Researcher: The target is a DUF177 domain-containing protein from Lachnospiraceae.

Target sequence: MLINLTELLSNVGYTKTFQTDILLNVYESNIGTYDIVDKQPLELIITNIAKNKLTISGEVDLTFNIPCDRCLEDVKTNIRFSIEKSIDMSDDVSDEVKELEEQDYINGYNLDVDKLVYDEILINFPSKTICKEACKGLCMKCGANLNISECNCDRHVLDPRMAAIQDIYNNYKEV

Starting minibinder: GFHHLSEKEKEALIKFMRYMQVRLEKRIKRLERKAKTKKDRRKLRIAKFIYDFVIAMYFYVKRLL

Modelled complex:
Amino acid sequence: MLINLTELLSNVGYTKTFQTDILLNVYESNIGTYDIVDKQPLELIITNIAKNKLTISGEVDLTFNIPCDRCLEDVKTNIRFSIEKSIDMSDDVSDEVKELEEQDYINGYNLDVDKLVYDEILINFPSKTICKEACKGLCMKCGANLNISECNCDRHVLDPRMAAIQDIYNNYKEV
Amino acid sequence: GFHHLSEKEKEALIKFMRYMQVRLEKRIKRLERKAKTKKDRRKLRIAKFIYDFVIAMYFYVKRLL
């Protein structure tokens, strides 16, 4: 969704509230792809605090399906965070400063709500997602979800260093 | 490795790695649009290398959680 900022930029000290919707349905990144299964409306409060200087604030409330870190079953995960941004749209701001600010959610006099939210999702993403505290995870040999089934695999795996030593010993002994 | 870090320290490191990911993705995109000189292409290669390291470290630390 695009928000036009021209009226705000013309009136120093002006504050405007925008009722917006987040149009993202899937979050795609190099760390994973996650479905967005519920989205609350996003109210953006934008203030012209000085000539060509805006502040943006809002509260984001999204629900994702995130695979459990131990068993890979999808976990409905609610993510809530605040957006707090300051923007300088002055023509005299150097290209080097604009590069450091990384403001790709601004194009001309338009604010792209989805791009703004996209950046903030990654920063606010949960460090760990577990379906339940007692999650048994996957069998390290066959990949079975141990919360819903059992397998006959021997899950008492040796320390990798000890396993390597044992392999060397077994190979030596048979020579 | 990172196995001696507390859970809280590992979570802080994950958050830092995500922040770095955002910054580096934007820097790489900008350099790809503007890279015209041999010096600019070197900057792009360095940024991509650091980005790949950050992603690898993210998954490594996340596995330890």

Modeller: Every structure and outcome here is a model's prediction, plausible but not confirmed by measurement.

Researcher: What does K15M+R18W+K34N do in the binder's first helix?

Modeller: Predicted binding is weaker, so the starting design remains the parent. Binder R18 lies against target L122 and F125 and hydrogen-bonds to the backbone of F125 and P126, while K15 and K34 only graze the target. Bulky tryptophan may fit poorly there, but the variant cannot be placed reliably, and no single swap can be blamed.

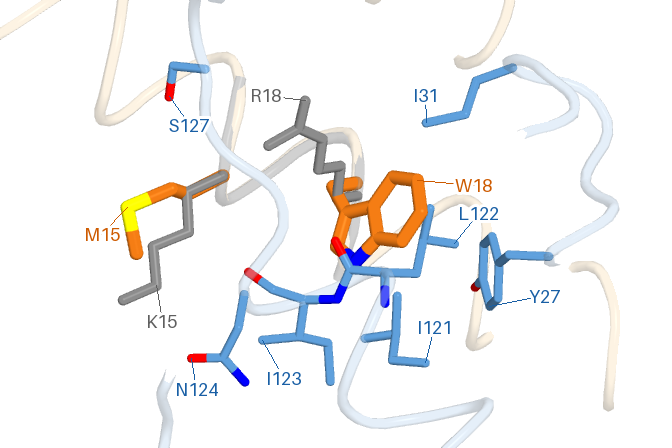
R18W and K15M overlaid on the parent's pose near target L122, I123 and N124, with old side chains gray, new ones orange and target residues blue. Dashes in these pictures mark polar contacts in a single prediction; the text goes by what most predictions agree on, which may be fewer bonds.

Researcher: And E11M, earlier in that helix?

Modeller: Predicted affinity is essentially unchanged, and the parent stays. Methionine rests against target S127 just as glutamate does, suggesting that this contact needs no negative charge.

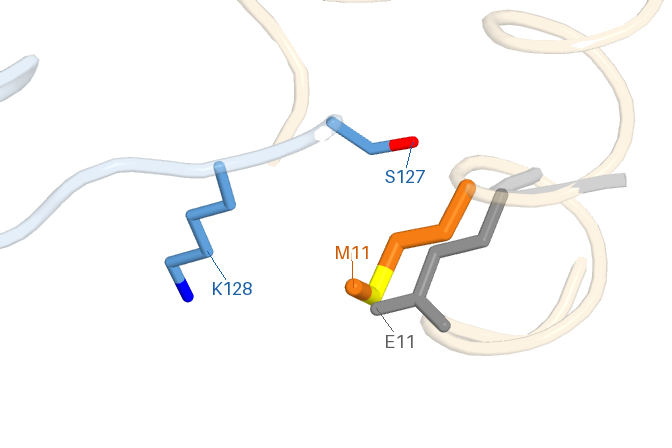
E11M beside target S127 and K128.

Researcher: What about E11H+Q21L?

Modeller: Predicted affinity rises, making this the new parent. Histidine keeps the contact with target S127 and adds a hydrogen bond to it. Binder position 21 leaves target L122 and just brushes I31, while binder K26 settles against target D119. The added bond may help, but the swaps' effects cannot be separated.

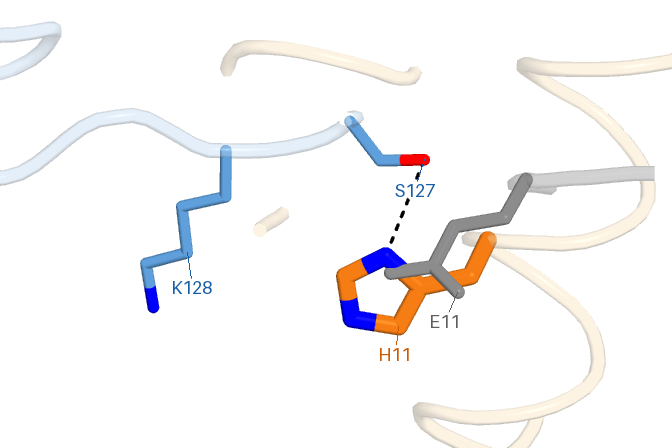
E11H with target S127 and K128.

Researcher: How does I55S fare, in the second helix?

Modeller: It is computed to be favorable and is kept. Isoleucine only skims target N30 and I31, and serine skims I31. The binder shifts, however: its R18 reaches target I123, and its E25 meets S29 and hydrogen-bonds to the N30 backbone, although its Y51 loses a hydrogen bond to N30. The smaller side chain may let the helices seat better.

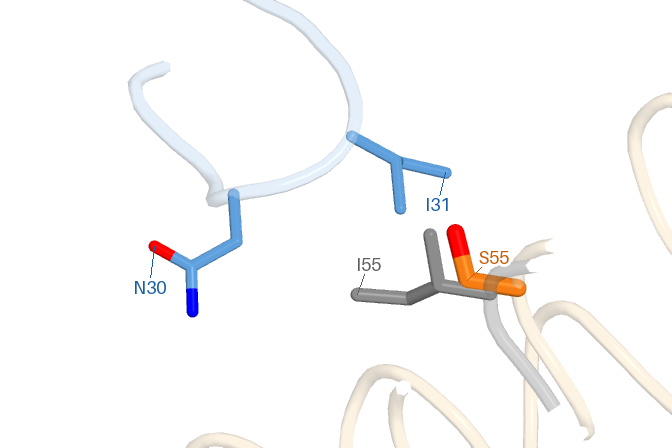
I55S near target N30 and I31.

Researcher: Does F53I change anything?

Modeller: It is predicted to be harmless, but brings no gain and is dropped. Neither side chain at this second-helix position makes lasting contact with the target.

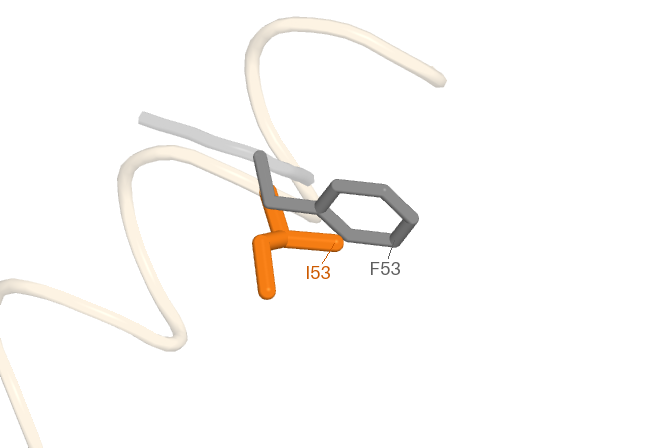
F53I, with no target residue close enough to draw.

Researcher: What happens with K62R, toward that helix's end?

Modeller: Predicted binding stays level, so the parent keeps lysine. Both positive side chains form a salt bridge with target D69 and a hydrogen bond to the S127 backbone.

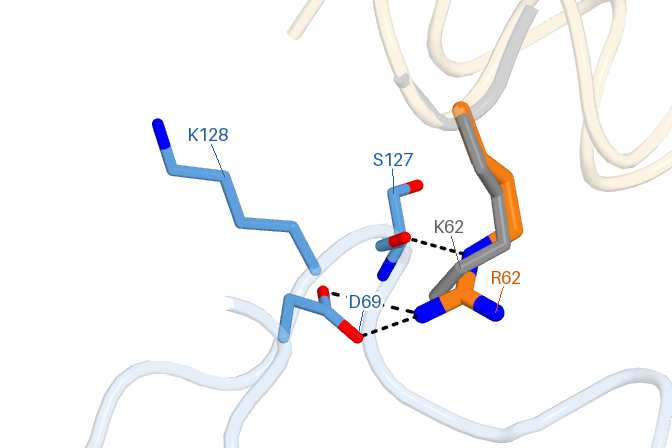
K62R with target D69, S127 and K128.

Researcher: And R18Q?

Modeller: Predicted binding is stronger, and the swap carries forward. Glutamine stays against target L122 and I123 and keeps the hydrogen bond to the F125 backbone, giving up the one to P126. As the pose shifts, binder K15 also bonds to the F125 backbone, binder L21 meets L122, and binder E25 trades contact with N30 for a hydrogen bond to Y118. A shorter, neutral donor seems to let its neighbors engage.

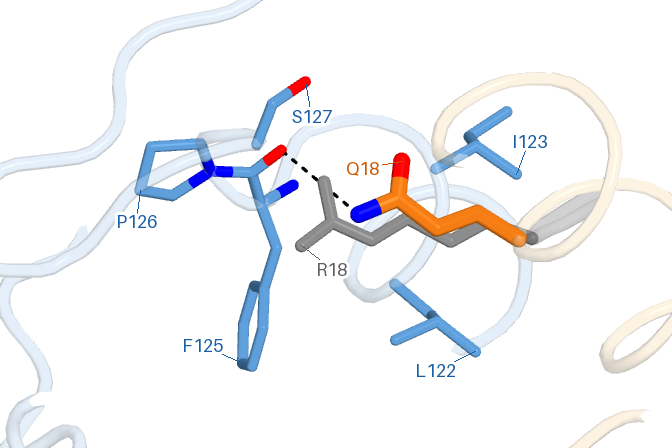
R18Q among target L122, I123, F125, P126 and S127.

Researcher: How does the trial of E25Q+F59R+L65R turn out?

Modeller: The combination is computed to be unfavorable and is discarded. Binder position 25 loses its contact with target S29 and its bond to Y118. Position 59 exchanges hydrophobic contact with target I31 for a bond to the N30 backbone. The binder's terminal residue 65 loses its backbone hydrogen bonds to target R70 and K128. New salt bridges in the shifted pose apparently fail to compensate, though any of the swaps could be responsible.

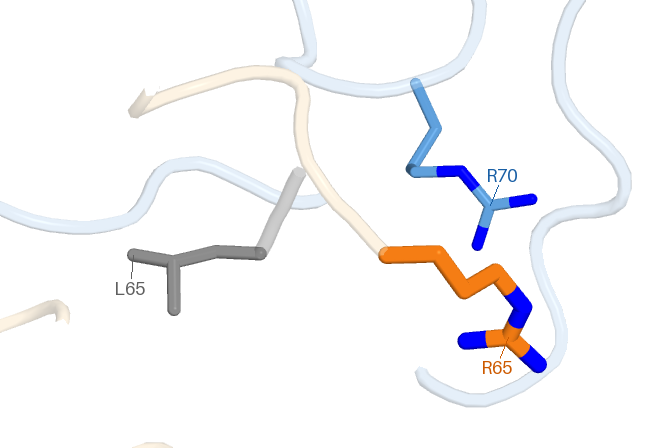
L65R near target R70, with the old binder overlaid on the new pose.

Researcher: What comes of Y19V+L21K+R33Y, all in the first helix?

Modeller: Predicted affinity falls sharply, so the parent stands. Valine gains contact with target I123, and tyrosine 33 finds no steady partner. Lysine 21 leaves target L122 and hydrogen-bonds to N30, putting a charge near hydrophobic I31. The binder moves, and its E25 loses S29 and Y118. That charge and those losses are plausible causes, but neither is isolated.

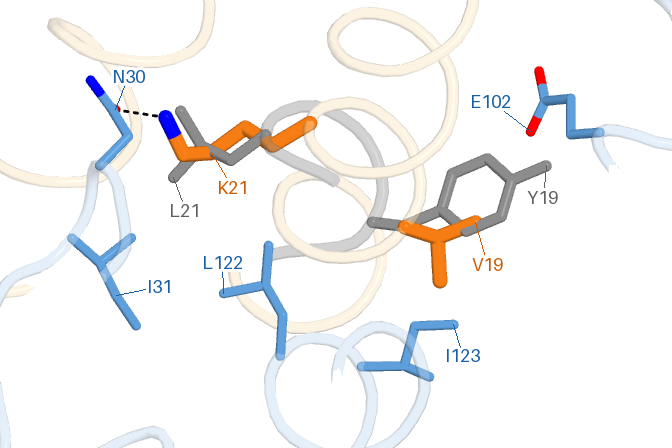
L21K and Y19V with target N30, I31, E102, L122 and I123.

Researcher: And R23M, in the same helix?

Modeller: Predicted affinity holds steady, and the swap is not kept. The salt bridge to target E102 disappears, as does binder K26's bridge to D104, so both appear dispensable.

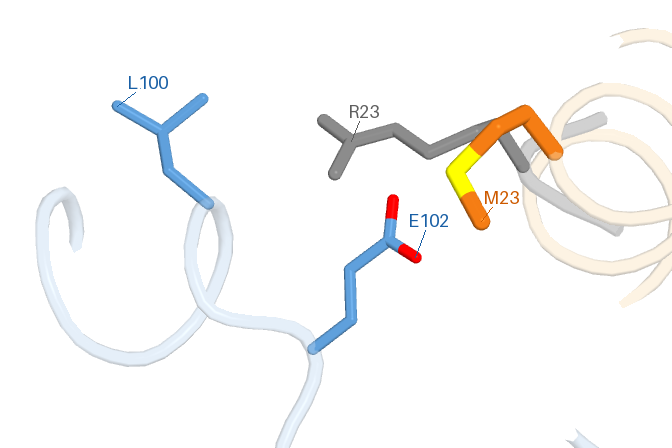
R23M near target L100 and E102.

Researcher: What does E25F do?

Modeller: It is predicted to be harmful, so glutamate stays. Glutamate touches target S29 and hydrogen-bonds to Y118, whereas phenylalanine cannot make that bond and only grazes N30 and Y118. Binder Y51 also loses its bond to the target's I31 backbone. This spot seems to prefer a polar acceptor to a hydrophobic ring.

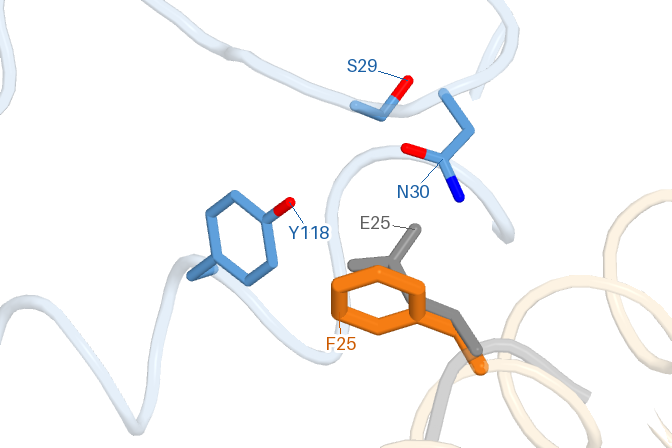
E25F beside target S29, N30 and Y118.

Researcher: How about Y19V+V22T+K62R?

Modeller: Together they are predicted to be helpful, giving a new parent. Valine sits against target I123, which tyrosine hardly reaches. Threonine keeps I123 but lets go of L122. Arginine retains lysine's salt bridge to target D69 and its bonds to the P126 and S127 backbone, and adds a hydrogen bond to T129. Credit is uncertain: K62R alone is neutral in an earlier parent, and Y19V also appears in a losing combination.

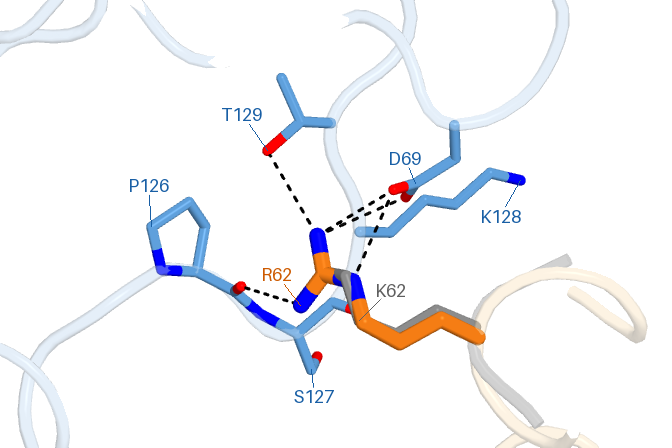
K62R with target D69, P126, S127, K128 and T129.

Researcher: What about L64V, near the binder's end?

Modeller: The computed effect is neutral, and leucine stays. Neither residue holds a target contact. Binder L65 loses its backbone bonds to target R70 and K128 while binder R63 gains contact with D69 and L72, possibly an even trade.

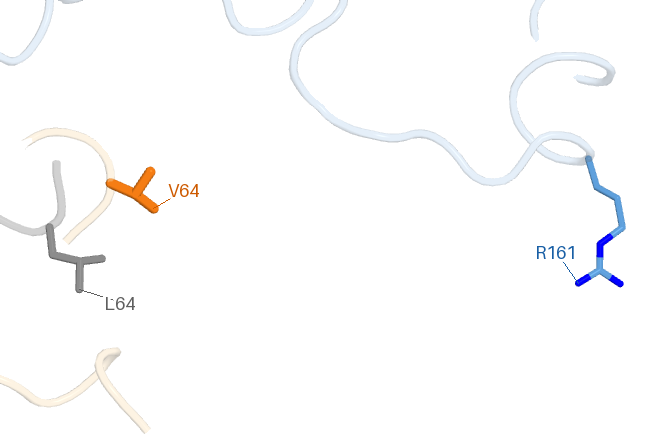
L64V with target R161.

Researcher: And I14M, back in the first helix?

Modeller: Predicted binding is weaker, so the parent is unchanged. Both residues lie against target S127. Binder L65 loses its backbone bond to target R70, but that also happens harmlessly with L64V, so the contacts do not explain this result.

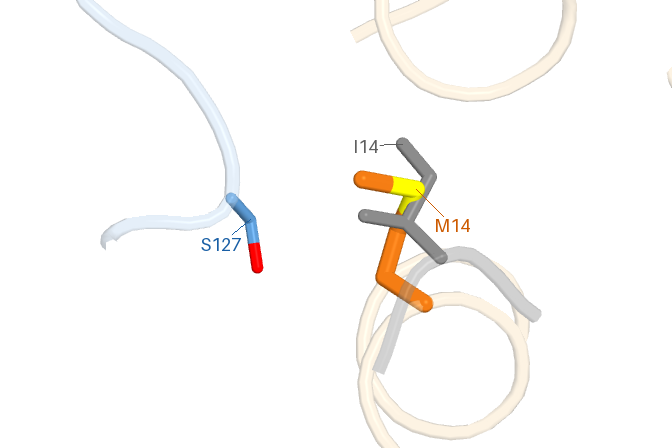
I14M beside target S127.

Researcher: What follows from Y51N, in the second helix?

Modeller: Predicted affinity is about the same, and tyrosine is retained. Asparagine gives up close contact with target N30 and I31, including the bond to the I31 backbone. New hydrogen bonds from binder Q18 to the backbone of target L122 and I123 may offset that.

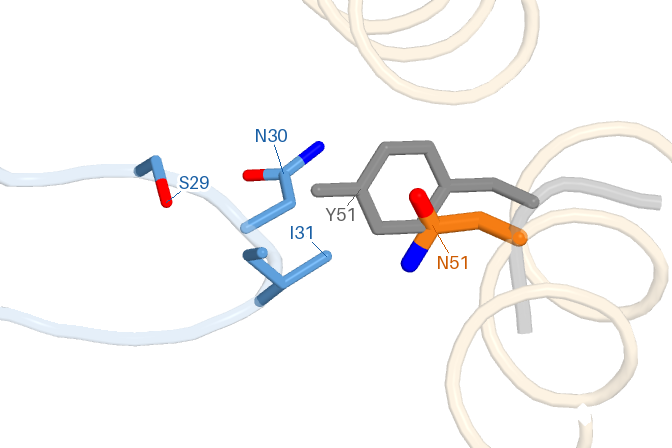
Y51N near target S29, N30 and I31.

Researcher: And R23F?

Modeller: It is predicted to be harmless, without displacing the parent. Phenylalanine makes no stable target contact, and losing the salt bridge to target E102 again seems to cost little.

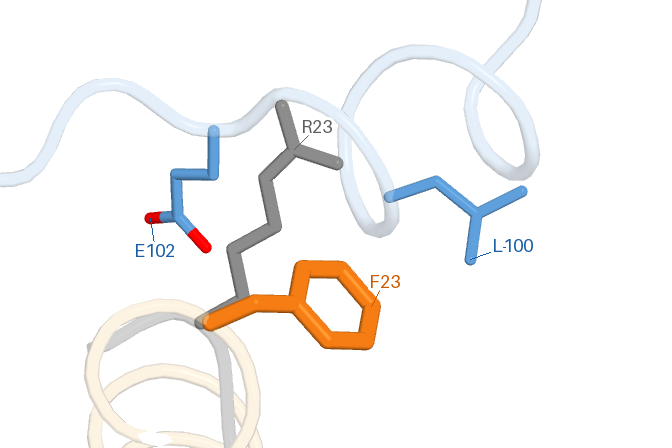
R23F near target L100 and E102.

Researcher: Which design is best overall?

Modeller: The one carrying E11H+R18Q+Y19V+Q21L+V22T+I55S+K62R. Its predicted binding is far stronger than the starting design's, and its interface is modelled with confidence.

Final sequence: GFHHLSEKEKHALIKFMQVMLTRLEKRIKRLERKAKTKKDRRKLRIAKFIYDFVSAMYFYVRRLL

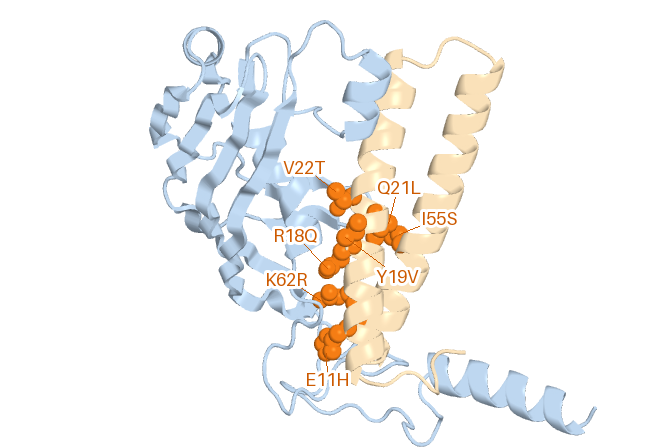
The final complex, with the target pale blue, the binder pale orange and side chains that differ from the start as orange spheres.

Researcher: What does this target want from a binder?

Modeller: The predictions favor hydrogen bonds along the target's F125 to T129 loop, especially to its backbone. Binder H11, K15 and Q18 supply them, as does a positive residue at 62 that also pairs with target D69. Glutamine is preferred to arginine at 18, isoleucine to methionine at 14, and small serine to isoleucine at 55.

In the best model, compact V19 and T22 cover target I123, hydrophobic L21 and F59 cover I31, and E25 bonds to Y118. Binder K26 and K34 meet acidic target residues, though their individual value is untested. Positions 23, 51, 53 and 64 tolerate the swaps tried.

The predictions argue against phenylalanine at 25. Less certainly, because they come only in combinations, they also disfavor tryptophan at 18 and positive charges at 21, 59 and 65.